# Mutations at the interface between an antibody Fv and acylphosphatase

The target is a bacterial acylphosphatase: MEIVRKHIRFTGMVQGVGFRYKSSYVARSLGITGWVRNNADDSVEMEAQGTEEQIYRLLKMLNKDSYIRIDKIETDKLPVENAERSFRIIGY

The starting Fv, with VH and VL each numbered sequentially, is: VH: QVQLVQSGAEVKKPGASVKVSCKASGYTFTHSYIHWVRQAPGQGLEWMGYINARVGLTSYHQNFKDRVTMTRDTSISTAYMELSRLRSDDTAVYYCAREDPYAPEDTIDIIWGQGTTVTVSS VL: DIVMSQSPSSLSASVGDRVTITCKSSQSLFDGDIGKNYLAWYQQKPGKSPKLLIYWASTLQSGVPDRFSGSGSGTDFTLTISSLQPEDFATYYCQQYLRKPTFGQGTKLEIK

This is the structural model for those sequences.
Amino acid sequence: MEIVRKHIRFTGMVQGVGFRYKSSYVARSLGITGWVRNNADDSVEMEAQGTEEQIYRLLKMLNKDSYIRIDKIETDKLPVENAERSFRIIGY
Amino acid sequence: QVQLVQSGAEVKKPGASVKVSCKASGYTFTHSYIHWVRQAPGQGLEWMGYINARVGLTSYHQNFKDRVTMTRDTSISTAYMELSRLRSDDTAVYYCAREDPYAPEDTIDIIWGQGTTVTVSS
Amino acid sequence: DIVMSQSPSSLSASVGDRVTITCKSSQSLFDGDIGKNYLAWYQQKPGKSPKLLIYWASTLQSGVPDRFSGSGSGTDFTLTISSLQPEDFATYYCQQYLRKPTFGQGTKLEIK
């Protein structure tokens, strides 16, 4: 199982709808490490580290939520952060 | 020690462009958001936008969207703000500020540059 | 933009006084996902860059004297200096960071 790290940007109705809380909850249950934050442009930005399958499951769970509307998902691959042990909601 | 050092003062004519640099040291540059904030003489602070140093993603305030470009060069740990089609009311001190998205949970870690005075006059 | 309104615009006070500066936002800064208000207070002395005093409305930044405190929630926020010192002469700004950051117009504090 290969660990990857991804930068992910979400646009849509993604702020003020519990997105970051659900992301944190689901990511922790799947063993994904990283962080999620609200951006000033109303998007949500995330770095997620785990297997491709774990990250896919996270995105699928977020897409199922009745209050979240994801219009666009943009991903980029990042170097792995070897010492990271948690998934956090971060400030700003 | 974490430090942001900005380029020196600039005097420009209306219609020109200015490019201000912000060189970072003492931390992993790609672990940062670089914000740009300006302050006209005797006035308050005005946020212009930011760049995510890791991926190059930008977000601009609507008032500057058509005239500002924020970039970075990760090889020299430097962020840039370029403002075009300058007018006299762009006269201000321009600050860069680093936000650390890897700061401990529930903390905010912001470091400010010393500011760069840009004067726009005919 | 979220509009930030500070009161008063300027203030004169003596060393030892209790000083209160208020800030109102045009919409709530409370984030139910994390249970916090996206409100910061900055101090700026002439010729210097801004210095962060308080974030999350009431959390004191490391190295800031405990005579500074922040309170409030939603749309109404207060910065208090419990016993004014000579070095507190400055302009104070509230700032929201829930959306694209905006600052209050500032409160100039003069010490007599």
């Amino acid at each position: 199982m290969e660990i990857v790290r991804k930068h992910i940007r979400f646009t849509g109705m993604v702020q003020g709808v519990g997105f970051r809380y659900k992301s944190s909850y689901v990511a922790r249950s799947l063993g994904i490490t990283g962080w999620v934050r609200n951006n000033a442009d109303d998007s949500v930005e995330m770095e997620a580290q785990g297997t491709e399958e774990q990250i896919y499951r996270l995105l699928k769970m977020l897409n199922k939520d009745s209050y979240i509307r994801i219009d666009k998902i943009e991903t980029d691959k990042l170097p792995v952060e070897n010492a990271e042990r948690s998934f956090r909601i971060i400030g700003y | 020690q974490v430090q942001l050092v900005q380029s020196g003062a600039e005097v420009k004519k209306p219609g020109a462009s200015v490019k201000v640099s912000c060189k970072a040291s003492g931390y992993t540059f790609t672990h940062s958001y670089i914000h740009w904030v300006r302050q006209a003489p005797g006035q308050g602070l005005e946020w212009m936008g930011y760049i995510n140093a890791r991926v190059g993603l930008t977000s601009y305030h609507q008032n500057f969207k058509d005239r500002v470009t924020m970039t970075r060069d990760t090889s020299i740990s430097t962020a840039y703000m370029e403002l075009s089609r300058l007018r006299s009311d762009d006269t201000a001190v321009y600050y860069c500020a680093r936000e650390d998205p890897y700061a401990p949970e529930d903390t905010i870690d912001i470091i400010w540059g010393q500011g760069t005075t840009v004067t726009v006059s005919s | 933009d979220i509009v930030m309104s500070q009161s008063p615009s300027s203030l004169s006070a003596s060393v030892g006084d209790r000083v209160t500066i208020t800030c109102k936002s045009s919409q709530s800064l409370f984030d139910g996902d994390i249970g916090k208000n996206y409100l910061a207070w900055y101090q700026q002395k002439p010729g210097k860059s801004p210095k962060l005093l308080i974030y999350w409305a009431s959390t004191l930044q490391s190295g800031v004297p405990d005579r500074f405190s922040g309170s409030g929630s939603g749309t109404d926020f207060t910065l208090t200096i419990s016993s004014l010192q000579p070095e507190d002469f400055a302009t104070y700004y509230c700032q929201q960071y829930l959306r694209k950051p905006t600052f209050g117009q500032g409160t100039k504090l003069e010490i007599k």

Every effect reported here rests on a computed assessment of a predicted interface, so neither structures nor outcomes are measured.

## VH Tyr33 and the target's strands

Round 1 combines VH Y33N with VL Y97K. In the starting design, VH Tyr33 lies against target Arg37 and Glu45 and hydrogen-bonds to the latter, while VL Tyr97 rests on target Tyr92. The pair is predicted to be deleterious, and the starting design remains the running best. The variant cannot be placed reliably on the target. Loss of aromatic packing is a plausible cause, but either mutation could be responsible.

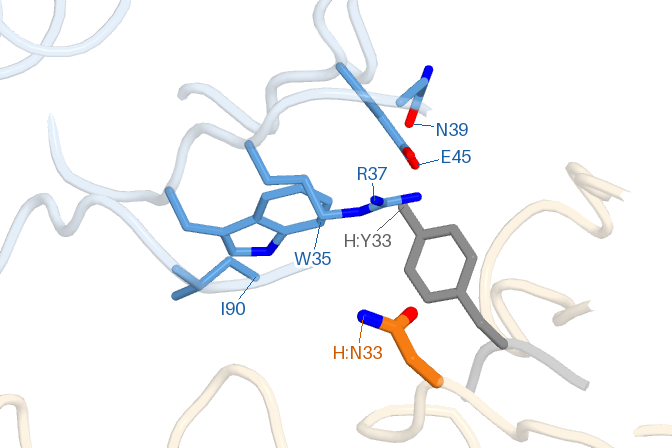
VH Y33N is shown near target Trp35, Arg37 and Glu45, with the old side chain gray, the new one orange and target residues blue. Each close-up shows one of several predicted models, with close polar atoms joined by dashes; some don't hold up in repeat predictions, and the text doesn't count them.

Round 2 tries VH Y33E together with VH S59N, replacing the same tyrosine and a serine that touches target Asp41. Predicted binding is much weaker, and both are discarded. There is no trustworthy pose to inspect. Glutamate would remove the ring and put a negative charge near target Glu45, although its effect cannot be separated from that of S59N.

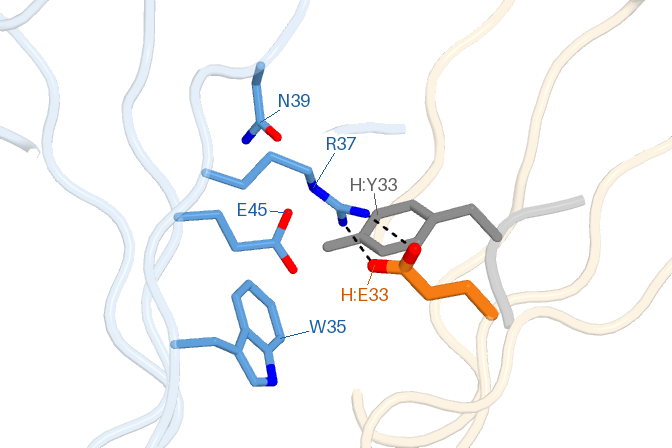
VH Y33E is shown with target Trp35, Arg37, Asn39 and Glu45.

## The VL loops near target Arg20 and Gln15

Round 3 pairs VL D31Y with VL I34L. VL Asp31 forms a salt bridge with target Arg20, and VL Ile34 leans on target Ile89. Predicted affinity is lower, so the running best stands. The new contacts are uncertain. Losing the salt bridge seems a greater chemical change than exchanging similar hydrophobic residues, but this round isolates neither.

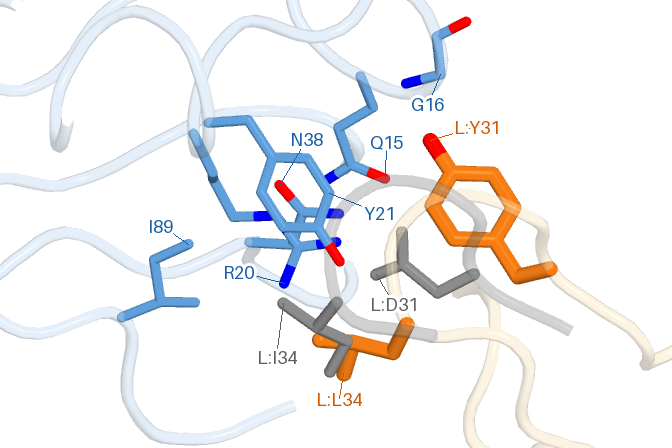
VL D31Y and I34L appear with target residues including Gly16, Arg20 and Ile89.

Round 4 makes VL R99I, replacing an arginine that hydrogen-bonds to target Gln15 and forms a salt bridge with target Asp42. The mutation is predicted to be deleterious and is dropped. No dependable pose emerges, but an isoleucine side chain can make neither polar interaction, which may matter in this design.

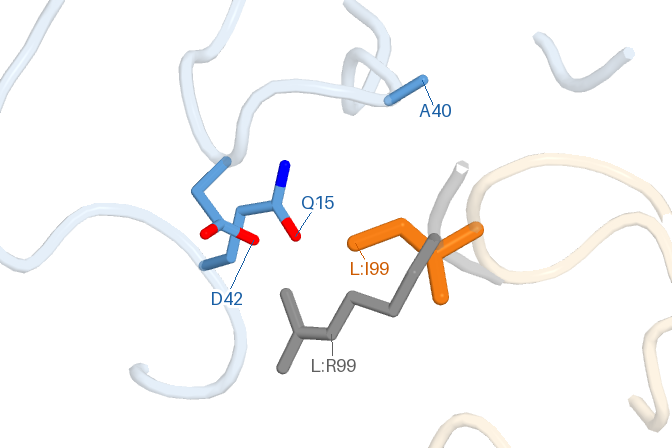
VL R99I is shown beside target Gln15, Ala40 and Asp42.

Round 5 tests VL R99N, offering a short polar side chain in place of the arginine that reaches target Gln15 and Asp42. Predicted binding is weaker, and the arginine stays. The binding geometry is again unresolved. One possibility is that the starting interface depends on contacts that a short, uncharged residue cannot maintain.

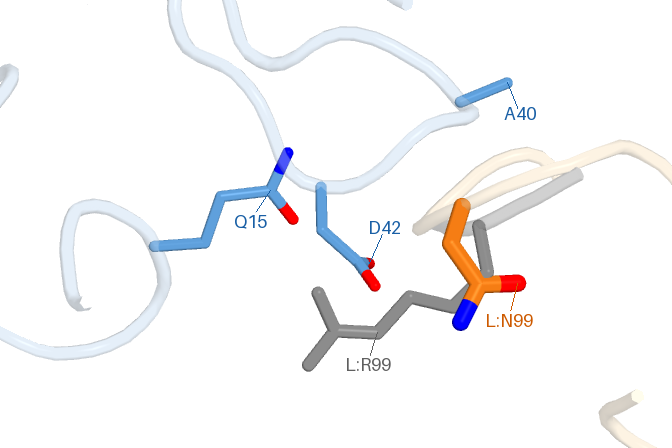
VL R99N is laid onto the earlier design's pose near target Gln15, Ala40 and Asp42.

## CDR-H2 beside target Arg9

Round 6 introduces VH L57E at a leucine that lies against target Arg9. Predicted affinity falls, and the leucine is retained. The variant has no reliable placement, so any explanation is tentative. Glutamate might pair with the arginine, but target Glu45 and Asp76 are also nearby. Leucine can cover the hydrocarbon part of an arginine without bringing charge near those acids.

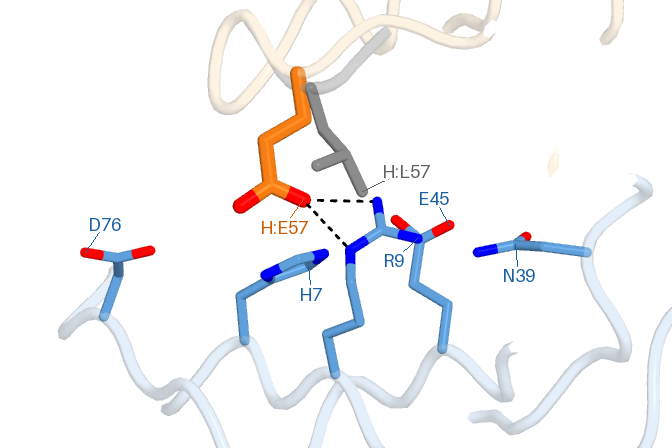
VH L57E is shown with target residues including His7, Arg9, Glu45 and Asp76.

## CDR-H3 and the target's C-terminal stretch

Round 7 makes VH P101V. The proline only grazes target Arg37, Arg88 and Ile90. Predicted binding is much stronger, and this variant becomes the running best. VH Val101 packs against target Trp35 and Ile90, suggesting that its compact, branched side chain fills a hydrophobic patch that proline left poorly covered. Removing proline may also free the loop's backbone.

Elsewhere, VH Tyr33 gains contact with target Trp35, and VH Tyr50 now touches and hydrogen-bonds to target Arg37. Some interactions disappear, including those of VH Ser59 with target Asp41 and VH Tyr102 with target Glu47, so the benefit may involve a resettling of the wider interface.

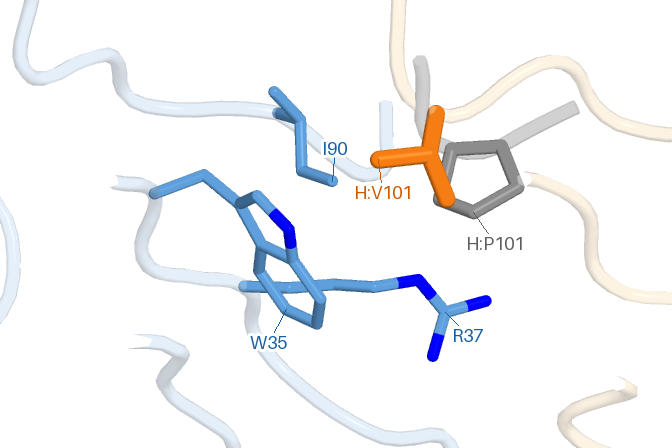
VH P101V is shown among target Trp35, Arg37 and Ile90.

Round 8 adds VH D100A and VL I34Q. VH Asp100 has no consistent contact with the target, whereas VL Ile34 touches target Ile89. The combination is predicted to be beneficial, and both mutations join P101V in the running best.

VH Ala100 likewise has no lasting target partner. VL Gln34 keeps the packing on target Ile89 and adds a hydrogen bond to its backbone. VH Glu99 and VL Asp33 gain bonds to the backbones of target Tyr92 and Arg20, respectively, while VL Tyr38 loses its bond to Arg20. The glutamine amide offers a visible explanation, but alanine could help indirectly by reshaping CDR-H3, so the credit belongs to the pair.

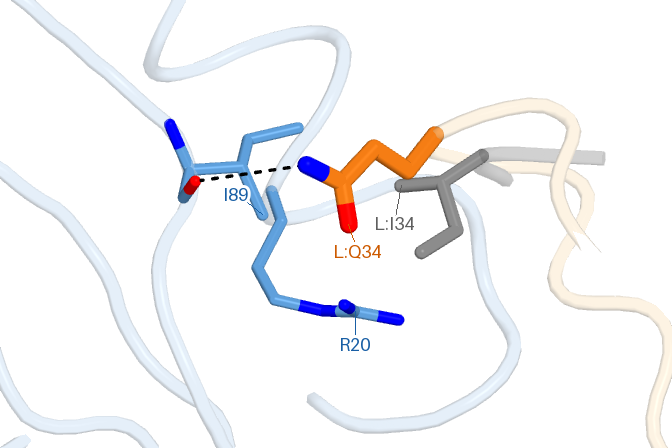
VL I34Q is shown with target Arg20 and Ile89.

Round 9 tests VH A103L, at an alanine whose backbone hydrogen-bonds to target Arg88. Predicted affinity is lower, and alanine is kept. Leucine preserves that bond but adds no contact of its own. Neighboring VH Tyr102 leaves target Glu84 for Glu47 and Glu81, which suggests that the extra bulk disturbs the loop.

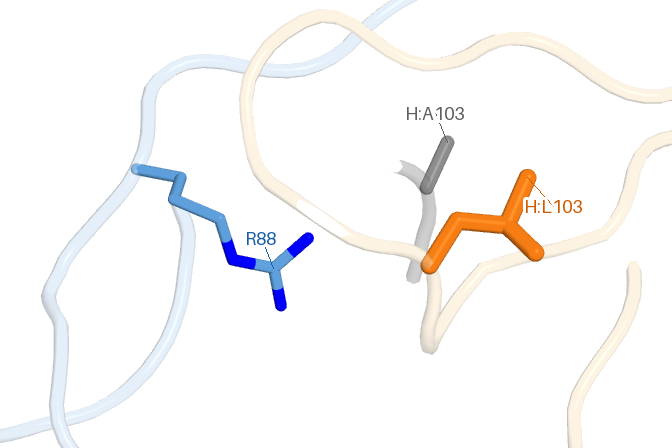
VH A103L is shown next to target Arg88.

## Packing against target Ala40 and Trp35

Round 10 makes VL K100V, where lysine rests against target Ala40. The mutation is predicted to be neutral and is not carried forward. Valine touches the same alanine, VH Trp47 gains contact with it, and VL Gln34 loses its bond to the backbone of target Ile89. The lysine's charge appears dispensable for this modest packing role.

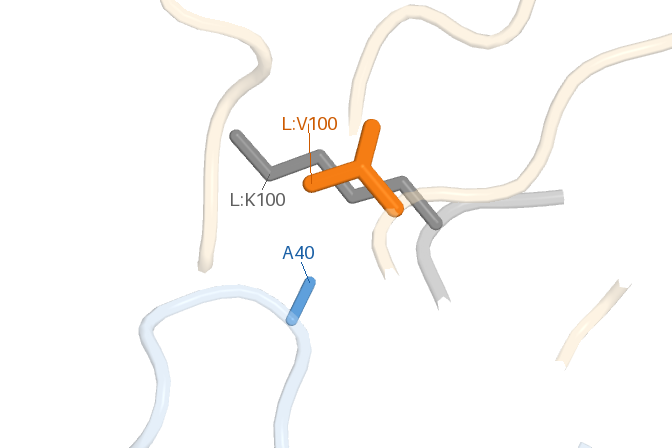
VL K100V is shown beside target Ala40.

Round 11 tries VH V101L, lengthening the side chain that sits against target Trp35 and Ile90. Predicted binding is far weaker, so valine stays. Leucine still touches Trp35 but loses Ile90, and VH Tyr50 no longer engages target Arg37. Taken with the proline result, this suggests that the site selects for shape, and that hydrophobicity alone is insufficient.

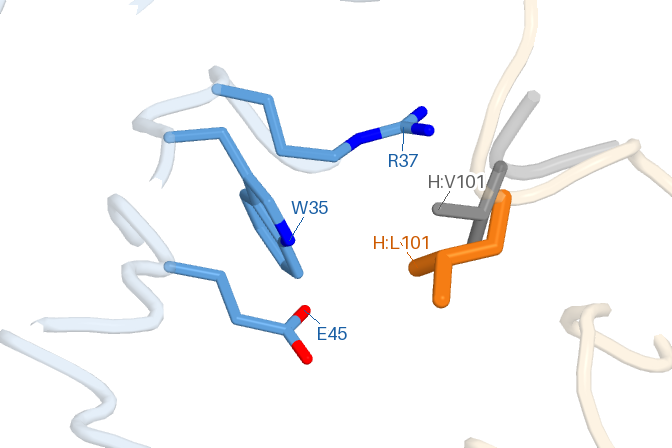
VH V101L is shown near target Trp35, Arg37 and Glu45, with the old binder laid onto the new pose.

## Around target Arg20 and Tyr92

Round 12 introduces VL D33I. The aspartate lies against target Gly18, Arg20 and Tyr21, hydrogen-bonds to the backbones of Arg20 and Tyr21, and forms a salt bridge with Arg20. The change is predicted to be deleterious and is set aside.

Isoleucine retains contact with target Gly18 and Tyr21 but none of the polar interactions. Target Phe19 to Tyr21 begin a helix, where exposed backbone NH groups commonly welcome a carboxylate. Aspartate probably caps this helix end in a way that a hydrocarbon cannot.

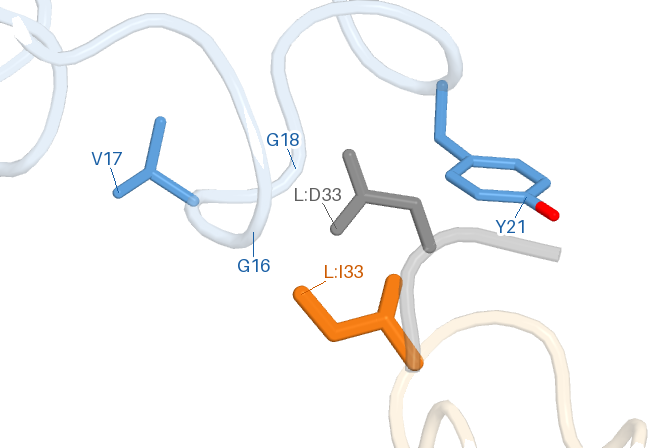
VL D33I is shown near target Gly16, Val17, Gly18 and Tyr21, with the old binder laid onto the new pose.

Round 13 makes VH H35V, replacing a histidine that touches target Tyr92. Predicted affinity drops, and the running best is unchanged. Valine makes no persistent target contact. VH Tyr33 also loses target Trp35, and VH Tyr50 loses target Arg37, so the histidine may help position these aromatic neighbors.

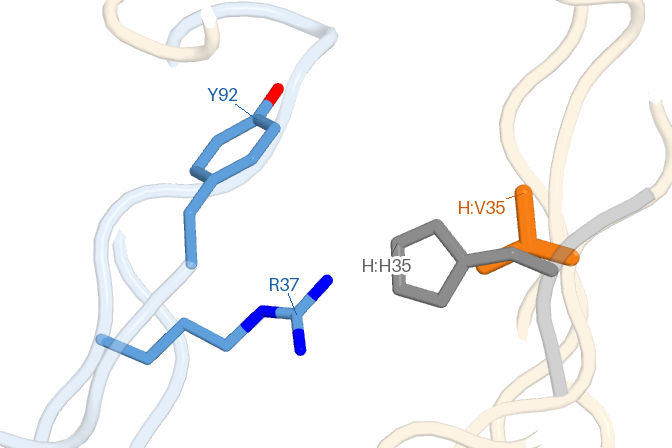
VH H35V is shown with target Arg37 and Tyr92.

Round 14 combines VL D31Y and VL K100L, changing the salt-bridge partner of target Arg20 and the lysine on target Ala40. The pair is predicted to be strongly deleterious, and neither is kept. VL Leu100 still touches Ala40. VL Tyr31 gives up the salt bridge, instead contacting target Gly16 and hydrogen-bonding to its backbone, while VH loses interactions with target Trp35 and Arg37.

Suspicion falls on D31Y, since it also features in round 3 and VL position 100 tolerates valine. However, leucine can behave differently from valine, and neither mutation is tested alone.

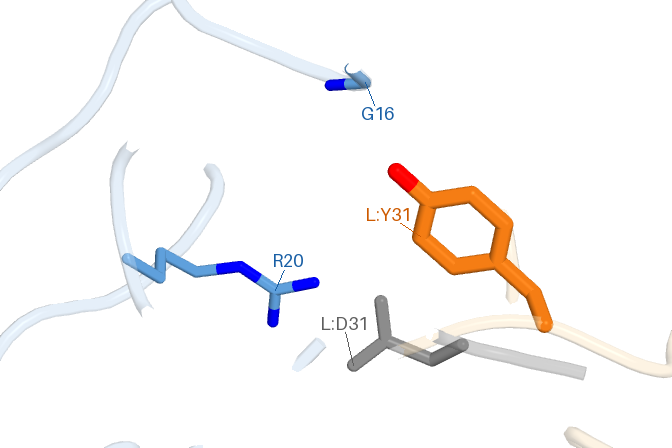
VL D31Y is shown beside target Gly16 and Arg20.

## VH Tyr33 between target Trp35 and Glu45

Round 15 tests VH Y33D by itself. In the running best, the tyrosine packs against target Trp35 and Arg37 and hydrogen-bonds to target Glu45. Predicted affinity is far lower, and the mutation is rejected. Its contacts cannot be assigned with confidence. Aspartate removes the ring and may repel Glu45, in keeping with the glutamate-containing variant of round 2.

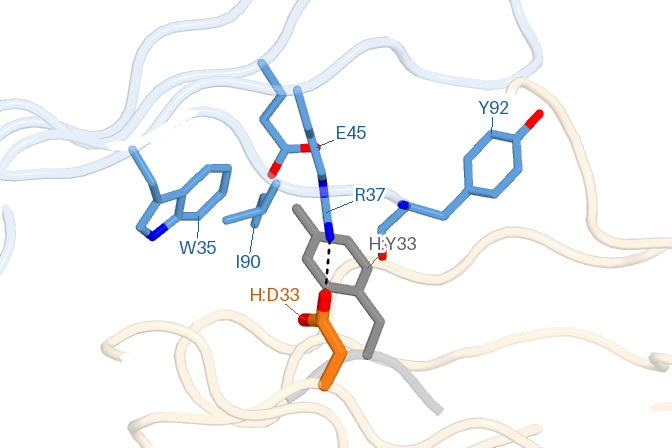
VH Y33D is shown with target residues including Trp35, Arg37 and Glu45.

Round 16 makes VH Y33F, removing only the hydroxyl that bonds to target Glu45. Predicted binding is essentially unchanged, and tyrosine remains in the running best. Phenylalanine lacks the hydrogen bond but preserves the packing on target Trp35 and Arg37. Set beside the asparagine, glutamate and aspartate variants, this points to the aromatic ring as the important feature.

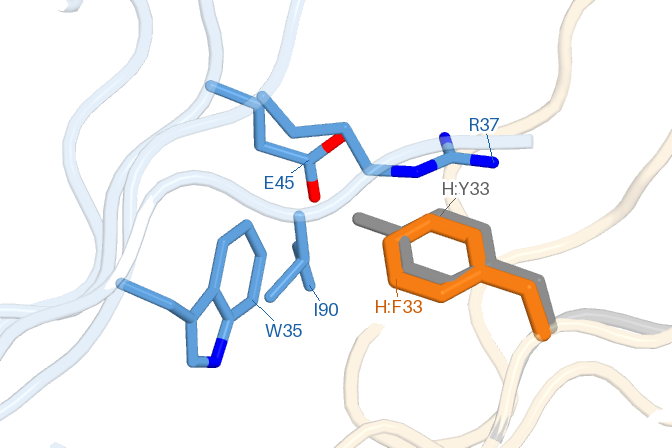
VH Y33F is shown among target Trp35, Arg37, Glu45 and Ile90.

## CDR-L3 and the base of CDR-H1

Round 17 applies VL R99N to the current running best, in which the arginine hydrogen-bonds to target Gln15 but has no salt bridge with target Asp42. The mutation is predicted to be beneficial and is carried forward. VL Asn99 merely brushes target Ala40, so its contacts do not explain the gain.

The same mutation lowers predicted affinity in round 5. The intervening mutations may have anchored the interface elsewhere, leaving a long, flexible arginine more costly than useful. An outcome therefore belongs to the background in which it is obtained.

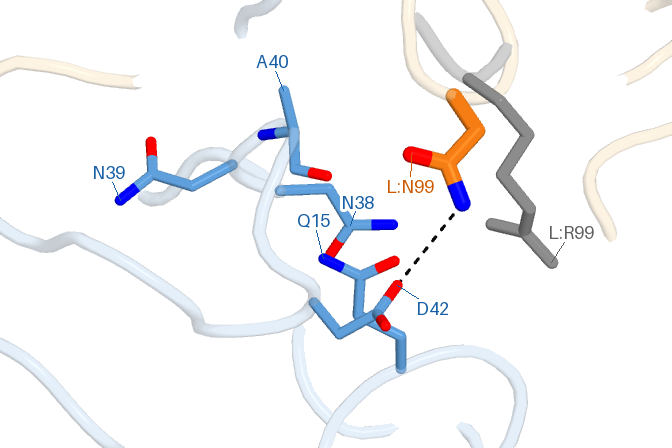
VL R99N is shown with target residues including Gln15, Ala40 and Asp42.

Round 18 tries VH H35N, at a histidine that now makes only glancing contact with target Arg37 and Tyr92. Predicted binding is weaker, and histidine is retained. Asparagine has no regular target partner, VH Tyr50 loses its hydrogen bond to target Arg37, and VH Glu99 loses contact with target Gly91. Valine costs the same Tyr50 bond, which supports an indirect, structural role for the histidine.

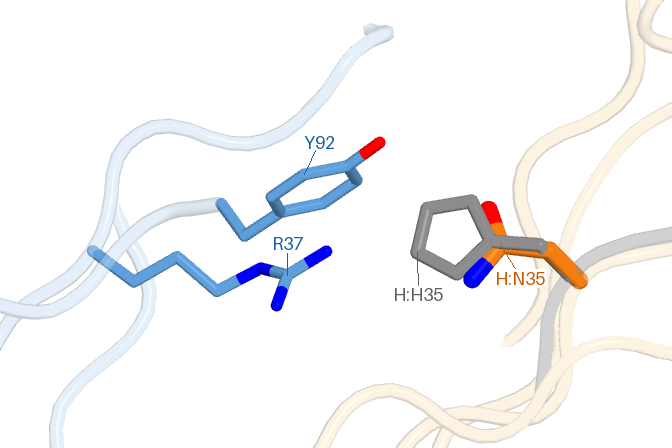
VH H35N is shown near target Arg37 and Tyr92.

## The interface as a whole

The best design overall comes from round 17 and carries VH D100A, VH P101V, VL I34Q and VL R99N. Its interface is confidently modelled, and its predicted binding is much stronger than that of the start.

Its sequence is: VH: QVQLVQSGAEVKKPGASVKVSCKASGYTFTHSYIHWVRQAPGQGLEWMGYINARVGLTSYHQNFKDRVTMTRDTSISTAYMELSRLRSDDTAVYYCAREAVYAPEDTIDIIWGQGTTVTVSS VL: DIVMSQSPSSLSASVGDRVTITCKSSQSLFDGDQGKNYLAWYQQKPGKSPKLLIYWASTLQSGVPDRFSGSGSGTDFTLTISSLQPEDFATYYCQQYLNKPTFGQGTKLEIK

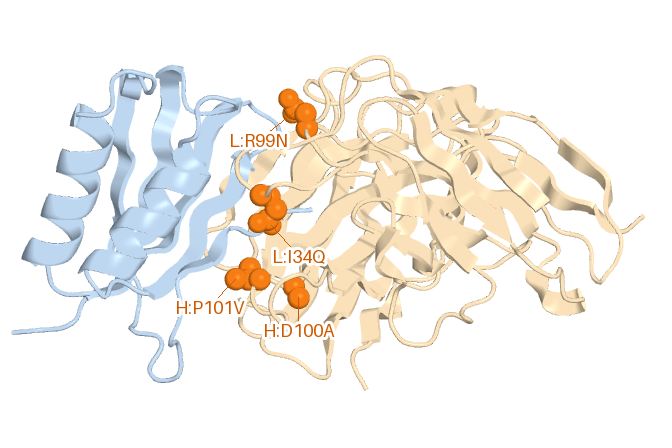
The whole final complex is shown with the target pale blue, the binder pale orange and side chains that differ from the start as orange spheres.

The predictions favor a binder that closely covers target Trp35, Arg37 and Ile90, using an aromatic ring at VH 33 and a compact valine at VH 101. VH Tyr50 and Glu99 supply polar partners for target Arg37, with VH His35 apparently supporting the arrangement. At the target helix around Arg20, the predictions favor aspartate at VL 33 and probably at VL 31.

Glutamine at VL 34 and alanine at VH 100 are favored as a pair. Asparagine at VL 99 is favored only in the improved background, while VL 100 accepts lysine or valine. In the final model, VH Arg54 also pairs with target Glu47 and Glu81, and target Tyr92 is enclosed by VH Ile108 and Ile110 and VL Tyr42, Gln95 and Tyr97, though none of these binder residues is tested alone.

The predictions argue against short polar or acidic residues at VH 33, glutamate at VH 57, proline or leucine at VH 101, leucine at VH 103, smaller replacements for VH His35, and hydrophobic substitutes for the CDR-L1 aspartates.